# Tuning a minibinder against a ubiquitin-like domain

A tyrosine on an accessible strand marks the site on this target, a ubiquitin-like domain-containing protein from Oryzinae. The starting design, a 71-residue minibinder, lays its own sixth strand alongside that strand and reaches across to a neighbouring helical surface.

Target sequence: MSSTPAAADTAETDQADLKPVKAEPGTGPGLITITVTSQTFADVYFAIKPRVKLRRVMDLYCGKHSLDPKTVKFIDDDGRFVRSEQTPEEVGLQDGSTISLAIDQQGGACICEN

Starting binder sequence: NFFLKEKYTIKSKKSGKEYTLEVYKNYIRIYVDDRLIAEYKAKKVTGYIIDENGDVLAFKLDGIEHFFIFD

The two are predicted to dock like this:
Amino acid sequence: MSSTPAAADTAETDQADLKPVKAEPGTGPGLITITVTSQTFADVYFAIKPRVKLRRVMDLYCGKHSLDPKTVKFIDDDGRFVRSEQTPEEVGLQDGSTISLAIDQQGGACICEN
Amino acid sequence: NFFLKEKYTIKSKKSGKEYTLEVYKNYIRIYVDDRLIAEYKAKKVTGYIIDENGDVLAFKLDGIEHFFIFD
């Protein structure tokens, strides 16, 4: 038979220490958030580990928008093309970094950003 | 806020790690082995899907699309 005279405060304080992980718009330890933007589609946010290949991001983005990954290219904030075999760490992407869709095929024939 | 907390357990086929997803009207929490690794707060959380392989979670925060890639 257990006696718990501090049960009320113990139960409330048991795991009530400050949560060390709070991510808004959230990433936990070892994750970054990358925003993929374009002239055509709404922004999409990706939470990934810095050592995960960007192929995961590109395939998901293209699948979301029914794009053929072989027909599009992505560029970083410095205007450099990003390759699917690169990782965010290799490219130098940080939490909050953006990559942009660049379409250079038939859809790119009308590259009127205005 | 809906009072029904939706809780999903997802085992990654790639890593074998077990993730827990808690979905509320105003936030999503993601745990690995009972440790919180991500929390997203919004005025409205909608439209969440976990792929069959347990590799990615798609969801919307205030109408904005997010992907969380587990491994």

All structures and changes in binding described here are computed, not measured at the bench.

The tyrosine is target Y45. Binder E65, F67 and I69 pair through their backbones with the target strand at Y45 and A47, while their side chains point toward target V44, F46, I48 and the helical residues R56, L60 and K64. On the other face of the paired strands, binder I64 and H66 rest against Y45, and binder F68 covers target L31 and A47.

## 1. Y40F, D55N and F68L

The first candidate combines three swaps. Binder Y40, in strand 4, lies against target P25 and G26 and hydrogen-bonds to the G26 backbone. Binder D55, in a loop, grazes target R56, and F68 covers target L31 and A47.

Against the target, this variant is predicted to perform worse than the starting design, and it is dropped. F40 keeps only the P25 contact, while N55 and L68 retain their neighbours. The backbone hydrogen bond to target R56 passes from binder D71 to G54. The missing hydroxyl at 40 or the smaller side chain at 68 could be responsible, but neither is tested alone.

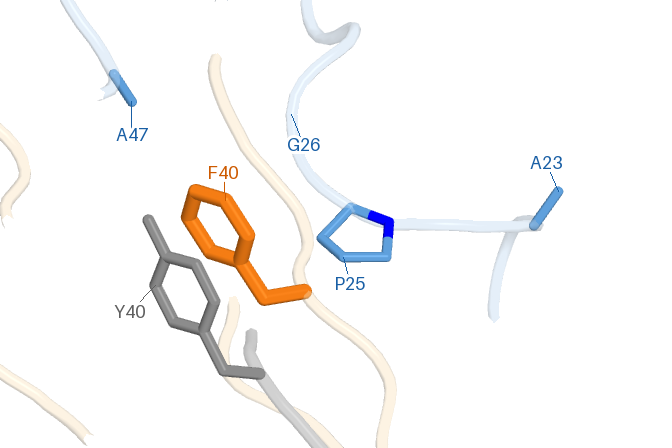
Y40F near target A23, P25, G26 and A47, with the old side chain in gray, the new one in orange and target residues in blue. The close-ups each come from a single predicted structure, whose polar contacts are dashed; the text follows the consensus of the predictions, so the two can differ.

## 2. I69V

Binder I69, in strand 6, pairs with the backbone of target A47 and nestles among I48, R56 and L60. I69V leaves the binder's modelled hold on the target as it was, so the starting design stays.

V69 keeps the pairing and the I48 contact but no longer reaches R56 or L60. Hydrogen bonds from binder Y40 and D71 also disappear. Apparently the extra reach of isoleucine is dispensable here.

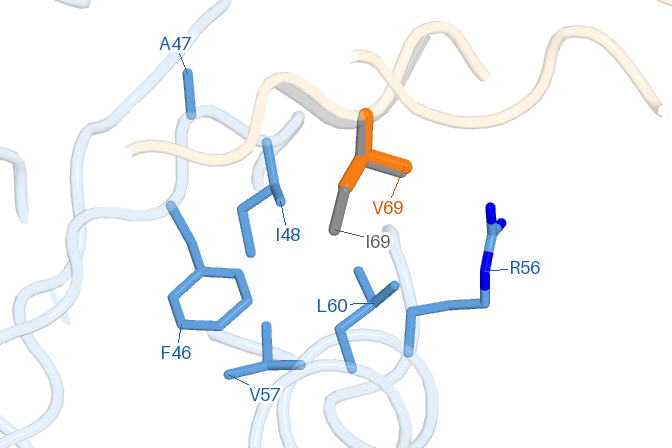
I69V among target F46, A47, I48, R56, V57 and L60.

## 3. F67Y

Binder F67 sets its ring against target V44, F46 and L60 while its backbone pairs with Y45 and A47. Compared with the best design so far, F67Y produces equivalent predicted binding and is not kept.

Y67 makes the same contacts, although the binder shifts and its Y40 leaves target P25 and G26. This hydrophobic patch seems to accommodate the hydroxyl without gaining from it.

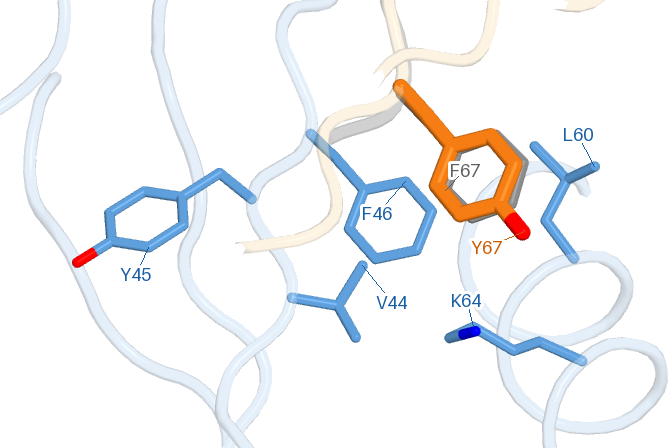
F67Y with target V44, Y45, F46, L60 and K64, the old binder overlaid on the new pose.

## 4. E65Q

Binder E65, in strand 6, pairs with the backbone of target Y45, lies along V44 and K64, and forms a salt bridge with that lysine. The E65Q variant is computed to perform better against the target than the best design so far, and it is carried forward.

Q65 preserves the packing and pairing, with a neutral hydrogen bond to K64 replacing the salt bridge. One possible reason for the gain is that an amide costs less to partly bury beside V44 than a charged carboxylate does.

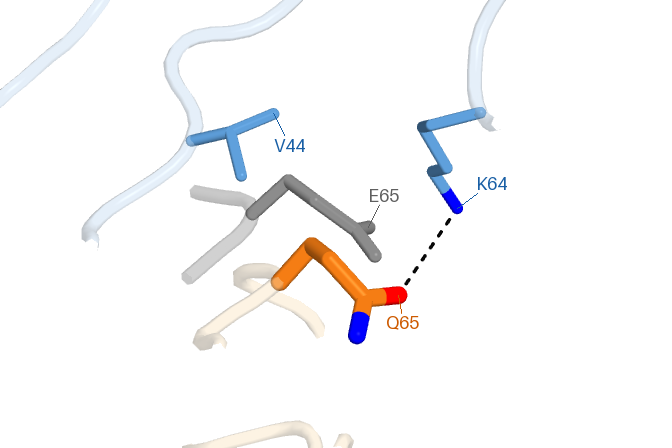
E65Q beside target V44 and K64.

## 5. H66N

Next along the strand, binder H66 rests on the ring of target Y45. H66N leaves the predicted hold much looser than that of the best design so far, and histidine stays.

The binder adopts a different pose, with N66 against target K64 instead. The flat histidine ring probably helps seat the strand on Y45 in a way that a small amide cannot.

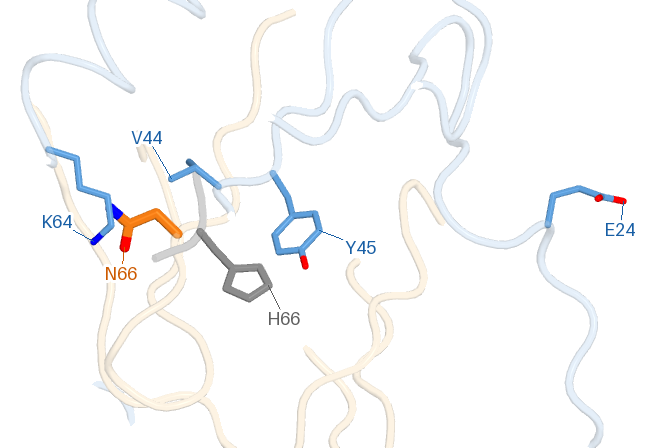
H66N with target E24, V44, Y45 and K64.

## 6. K17H, L36M and G54R

Binder K17, in strand 2, sits near the like charge of target K49. Neither L36 in strand 4 nor G54 in a loop has a lasting target contact. Together, these swaps produce modelled binding equivalent to the best design so far, and none is retained.

In a shifted pose, H17 and M36 make no stable contact, and R54 hydrogen-bonds to target R56 through its backbone. Removing one positive charge near the target while adding another may amount to an even trade.

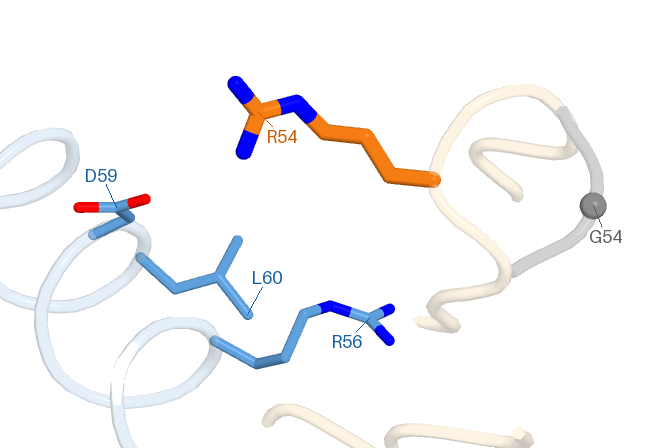
G54R near target R56, D59 and L60, the old binder overlaid on the new pose.

## 7. E39D

Binder E39, in strand 4, only brushes target K22 and A23. The E39D variant is expected to perform on par with the best design so far and is set aside.

The pose shifts, and the shorter acid just reaches A23. With the charge preserved and so little contact involved, there is probably little to lose or gain.

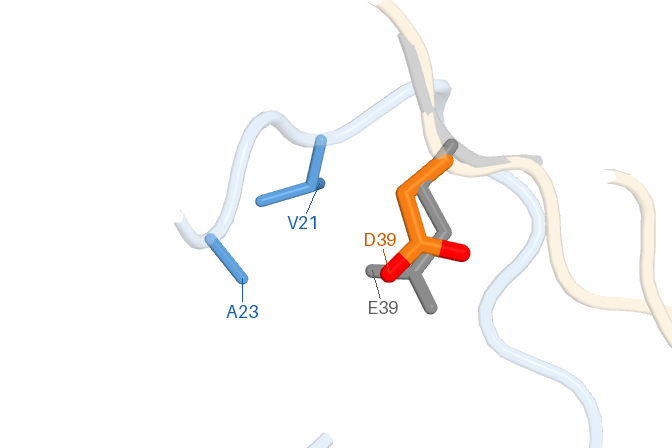
E39D near target V21 and A23, the old binder overlaid on the new pose.

## 8. I64V

Binder I64, in strand 6, leans on target Y45. I64V leaves the computed hold on the target as it was, so isoleucine remains.

V64 also meets the tyrosine, which suggests that a smaller branched hydrophobic side chain is enough for this contact.

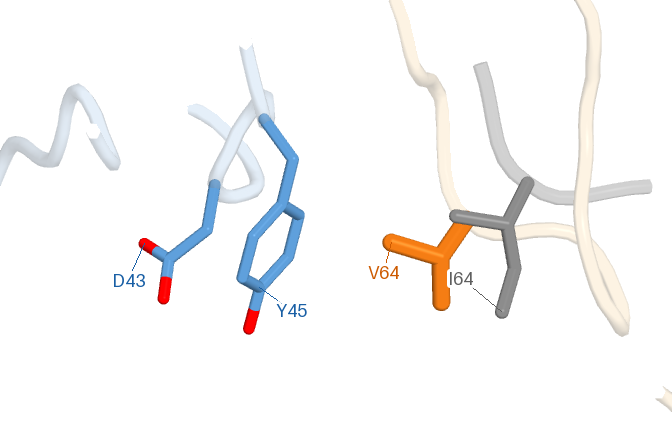
I64V beside target D43 and Y45.

## 9. Q65W

Binder Q65 lies along target V44 and K64 and hydrogen-bonds to the lysine. Compared with the best design so far, Q65W produces far looser predicted binding and is discarded.

W65 still pairs with the Y45 backbone and touches K64, but the pose shifts, and both the V44 contact and the hydrogen bond to K64 vanish. Glutamate and glutamine each offer a slender stem for V44 and a polar tip for K64, a combination that the bulky indole seems unable to supply.

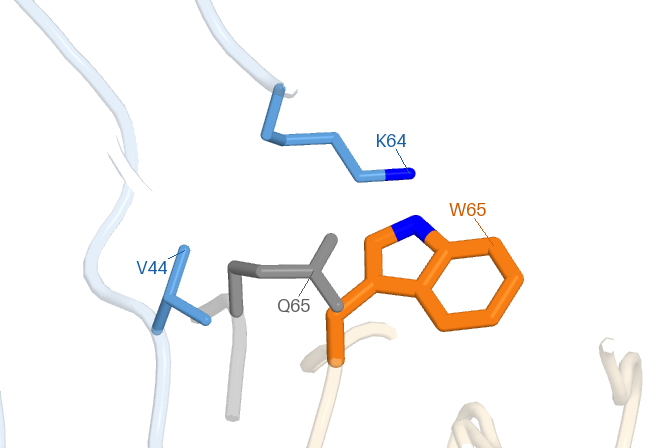
Q65W beside target V44 and K64.

## 10. I64T, F68W and F70Y

Binder I64 contacts target Y45, F68 covers target L31 and A47, and F70, in the terminal loop, skims target K49. Against the target, the triple variant is predicted to perform worse than the best design so far, and it is dropped.

T64 and W68 keep their partners in a shifted pose, while Y70 lightly meets target P29, L31 and K49. A larger ring at 68 or a more polar residue at 64 may fit less well, but the contacts do not single out a cause.

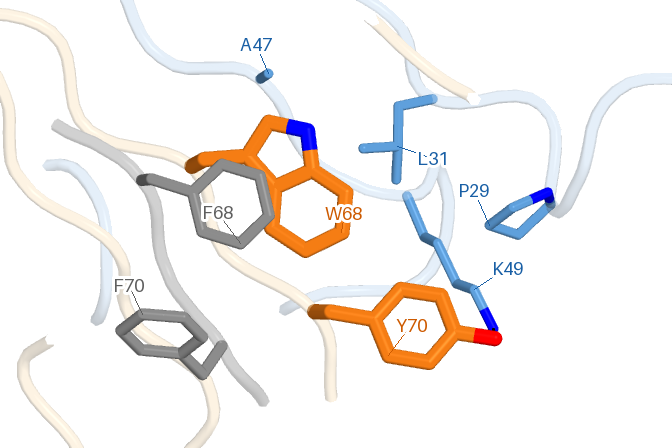
F68W and F70Y with target P29, L31, A47 and K49.

## 11. K41Y

Binder K41, in strand 4, rests against target E12, outside the main site. K41Y leaves the modelled hold unchanged relative to the best design so far and is not adopted.

Y41 has no persistent target partner, so the lysine's contact with E12 probably contributes little.

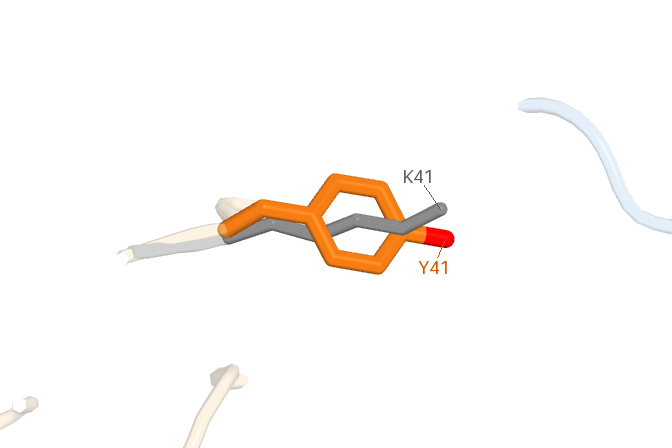
K41Y, the old binder overlaid on the new pose, with no target residue near enough to draw.

## 12. F68Y

This swap adds a hydroxyl to binder F68, the ring over target L31 and A47. Compared with the best design so far, F68Y produces much looser computed binding, and phenylalanine stays.

The variant cannot be placed reliably on the target, so its contacts are unknown. A hydroxyl may be costly against these nonpolar side chains. The candidates carrying leucine or tryptophan here also lose ground, consistent with a close fit for phenylalanine, although both include other swaps.

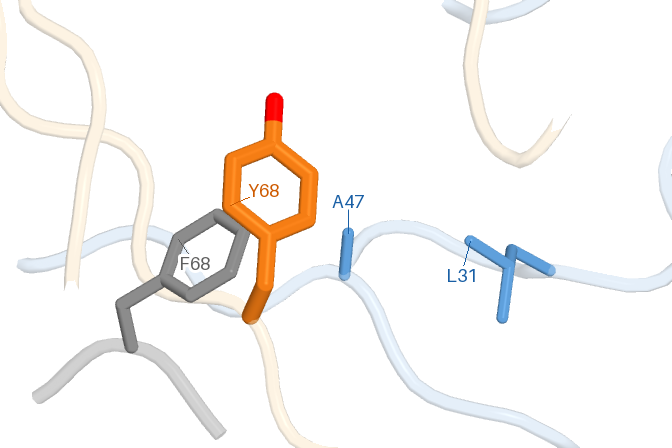
F68Y with target L31 and A47.

## 13. E39W, K60E and F67M

Binder E39 grazes target K22 and A23, and binder K60, in strand 5, lies near the like charge of target K64. Binder F67 occupies the target's V44, F46 and L60 patch. This variant is predicted to perform on par with the best design so far and is not carried forward.

W39 settles against target V21 and G26, with a backbone hydrogen bond to G26, while E60 scarcely reaches K64. M67 keeps the ring's contacts and adds K64, and the backbone of binder G54 bonds to target R56. Flexible, nonpolar methionine appears acceptable at 67, though gains and losses among the swaps could cancel.

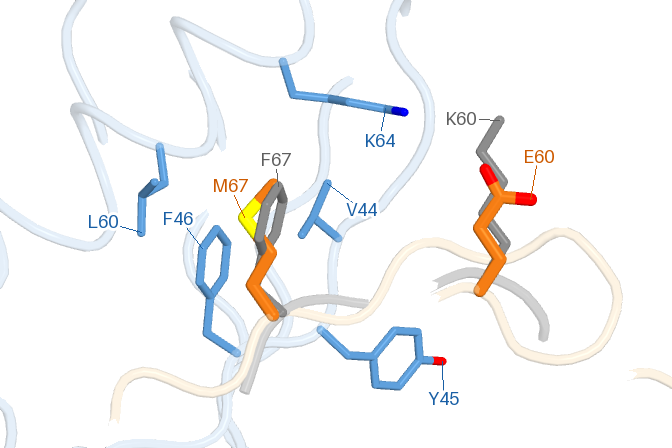
F67M and K60E with target V44, Y45, F46, L60 and K64.

## 14. L21I, D55E and V56A

Binder L21, in strand 2, has no regular target contact. Loop residue D55 just brushes target R56, and binder V56, in strand 5, sits against target L60. These swaps leave the predicted hold far tighter than that of the best design so far, and all three are carried forward.

E55 forms a salt bridge and a backbone hydrogen bond with target R56. A56 still meets L60, and I21 remains off the interface. Elsewhere, binder I69 gains target V57, the F70 backbone bonds to target R56, and D71 reaches target K49. The longer acid plausibly engages the arginine better, and alanine may let the binder sit closer, but no swap can be credited alone.

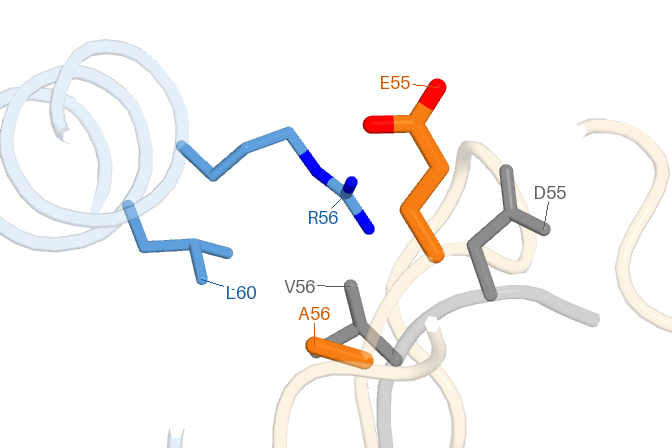
V56A and D55E beside target R56 and L60.

## 15. I37V, H66F and F67R

Binder I37, in strand 4, has no consistent contact in the current design. H66 rests on target Y45, and F67 on target V44, F46 and L60. Compared with the best design so far, these swaps produce far looser modelled binding and are rejected.

No dependable pose emerges. A likely cause is the charge of arginine in a hydrophobic patch that accepts uncharged tyrosine and methionine. Position 66 is also sensitive, however, so the other swaps may contribute.

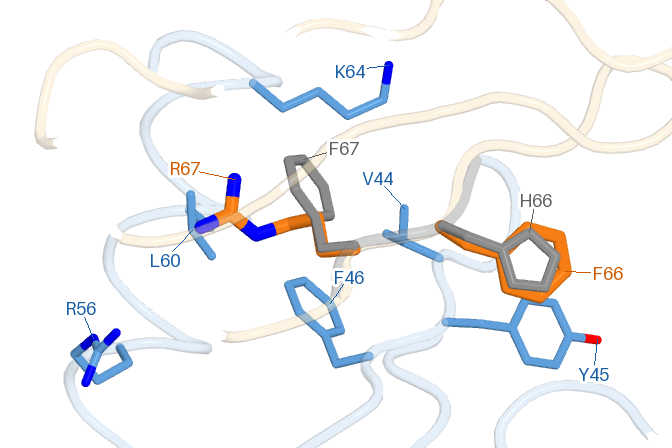
F67R and H66F overlaid on the earlier design's pose, with target V44, Y45, F46, R56, L60 and K64.

## 16. E39A, Y40S and A56V

Binder E39 now skims target K19, V21 and A23, and Y40 lightly touches target L31 and A47. Binder A56 lies against target L60. The variant is computed to perform far worse against the target than the best design so far, and it is dropped.

The binder takes a different pose, with A39 grazing target L18 and S40 grazing A16, while V56 still contacts L60. Restoring valine might undo a closer fit, or losing the Y40 ring might unsettle strand 4. This candidate cannot separate those explanations.

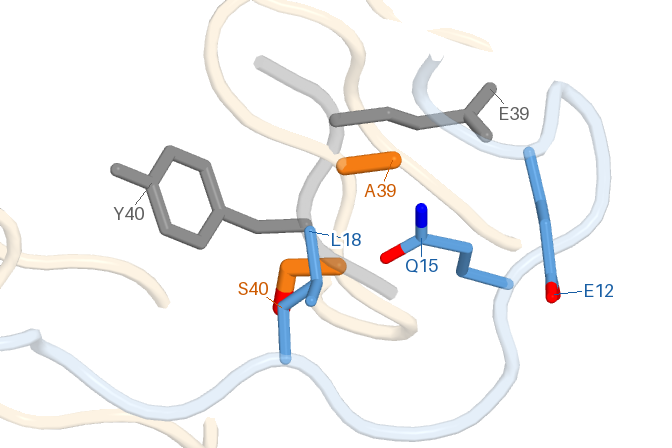
E39A and Y40S with target E12, Q15 and L18, the old binder overlaid on the new pose.

## 17. V32E

Binder V32, in strand 3, makes no lasting contact with the target. V32E leaves the expected hold tighter than that of the best design so far, and it is kept.

E32 forms a salt bridge with target K49, in the loop just past the paired strand. The gain probably comes from giving this lysine an oppositely charged partner long enough to reach it.

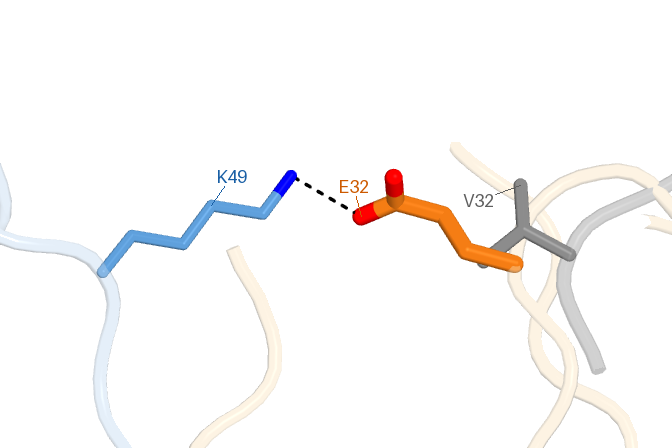
V32E beside target K49.

## 18. N26K

Binder N26 sits in a loop with no stable target partner. Compared with the best design so far, N26K produces equivalent predicted binding and is not retained.

K26 finds no partner either, presumably because the loop lies too far from the interface.

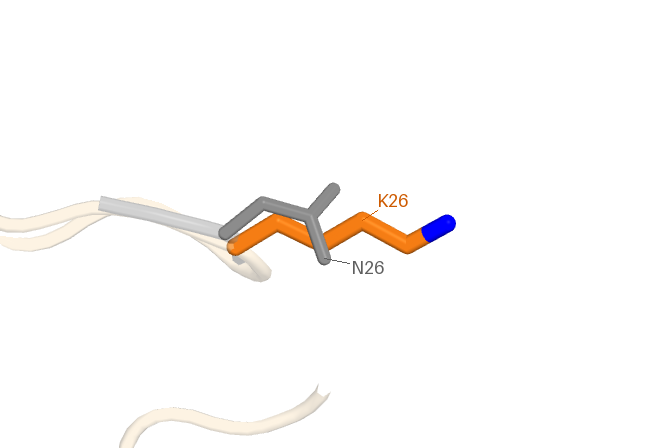
N26K, with no target residue near enough to draw.

## The resulting design

The best design overall carries L21I, V32E, D55E, V56A and E65Q. It is predicted to bind far better than the starting design, and its interface is modelled with confidence.

Final binder sequence: NFFLKEKYTIKSKKSGKEYTIEVYKNYIRIYEDDRLIAEYKAKKVTGYIIDENGEALAFKLDGIQHFFIFD

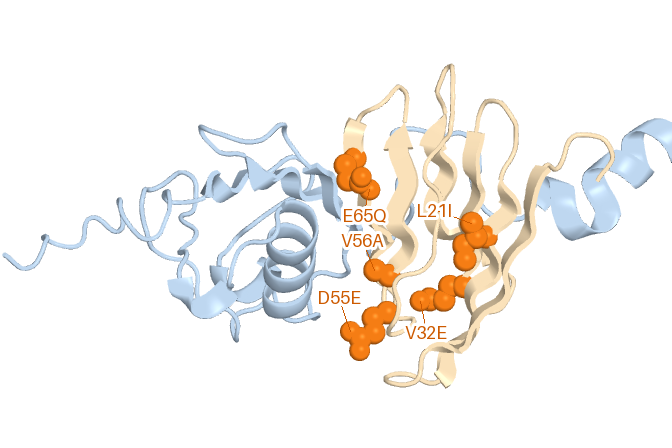
The whole final complex, with the target in pale blue, the binder in pale orange and side chains that differ from the start as orange spheres.

## What this target wants from a binder

The predictions favor a strand whose positions 65, 67 and 69 pair with the target backbone at Y45 and A47. On the face toward the helix, they favor glutamine at 65 for target V44 and K64, a sizeable uncharged residue at 67 for V44, F46 and L60, and isoleucine or valine at 69 for I48. On the other face, they favor isoleucine or valine at 64 and histidine at 66 against target Y45, with phenylalanine at 68 over L31 and A47.

Around this core, the predictions favor glutamates that reach the target's positive charges: binder E32 for K49, and binder E55 for R56. The evidence for E55 is shared with the swaps that accompany it, including the small alanine at 56 against target L60.

The clearest swaps to avoid are tryptophan at 65, asparagine at 66 and tyrosine at 68. Combined swaps also cast doubt on a positive charge at 67, other replacements for F68, and the loss of binder Y40.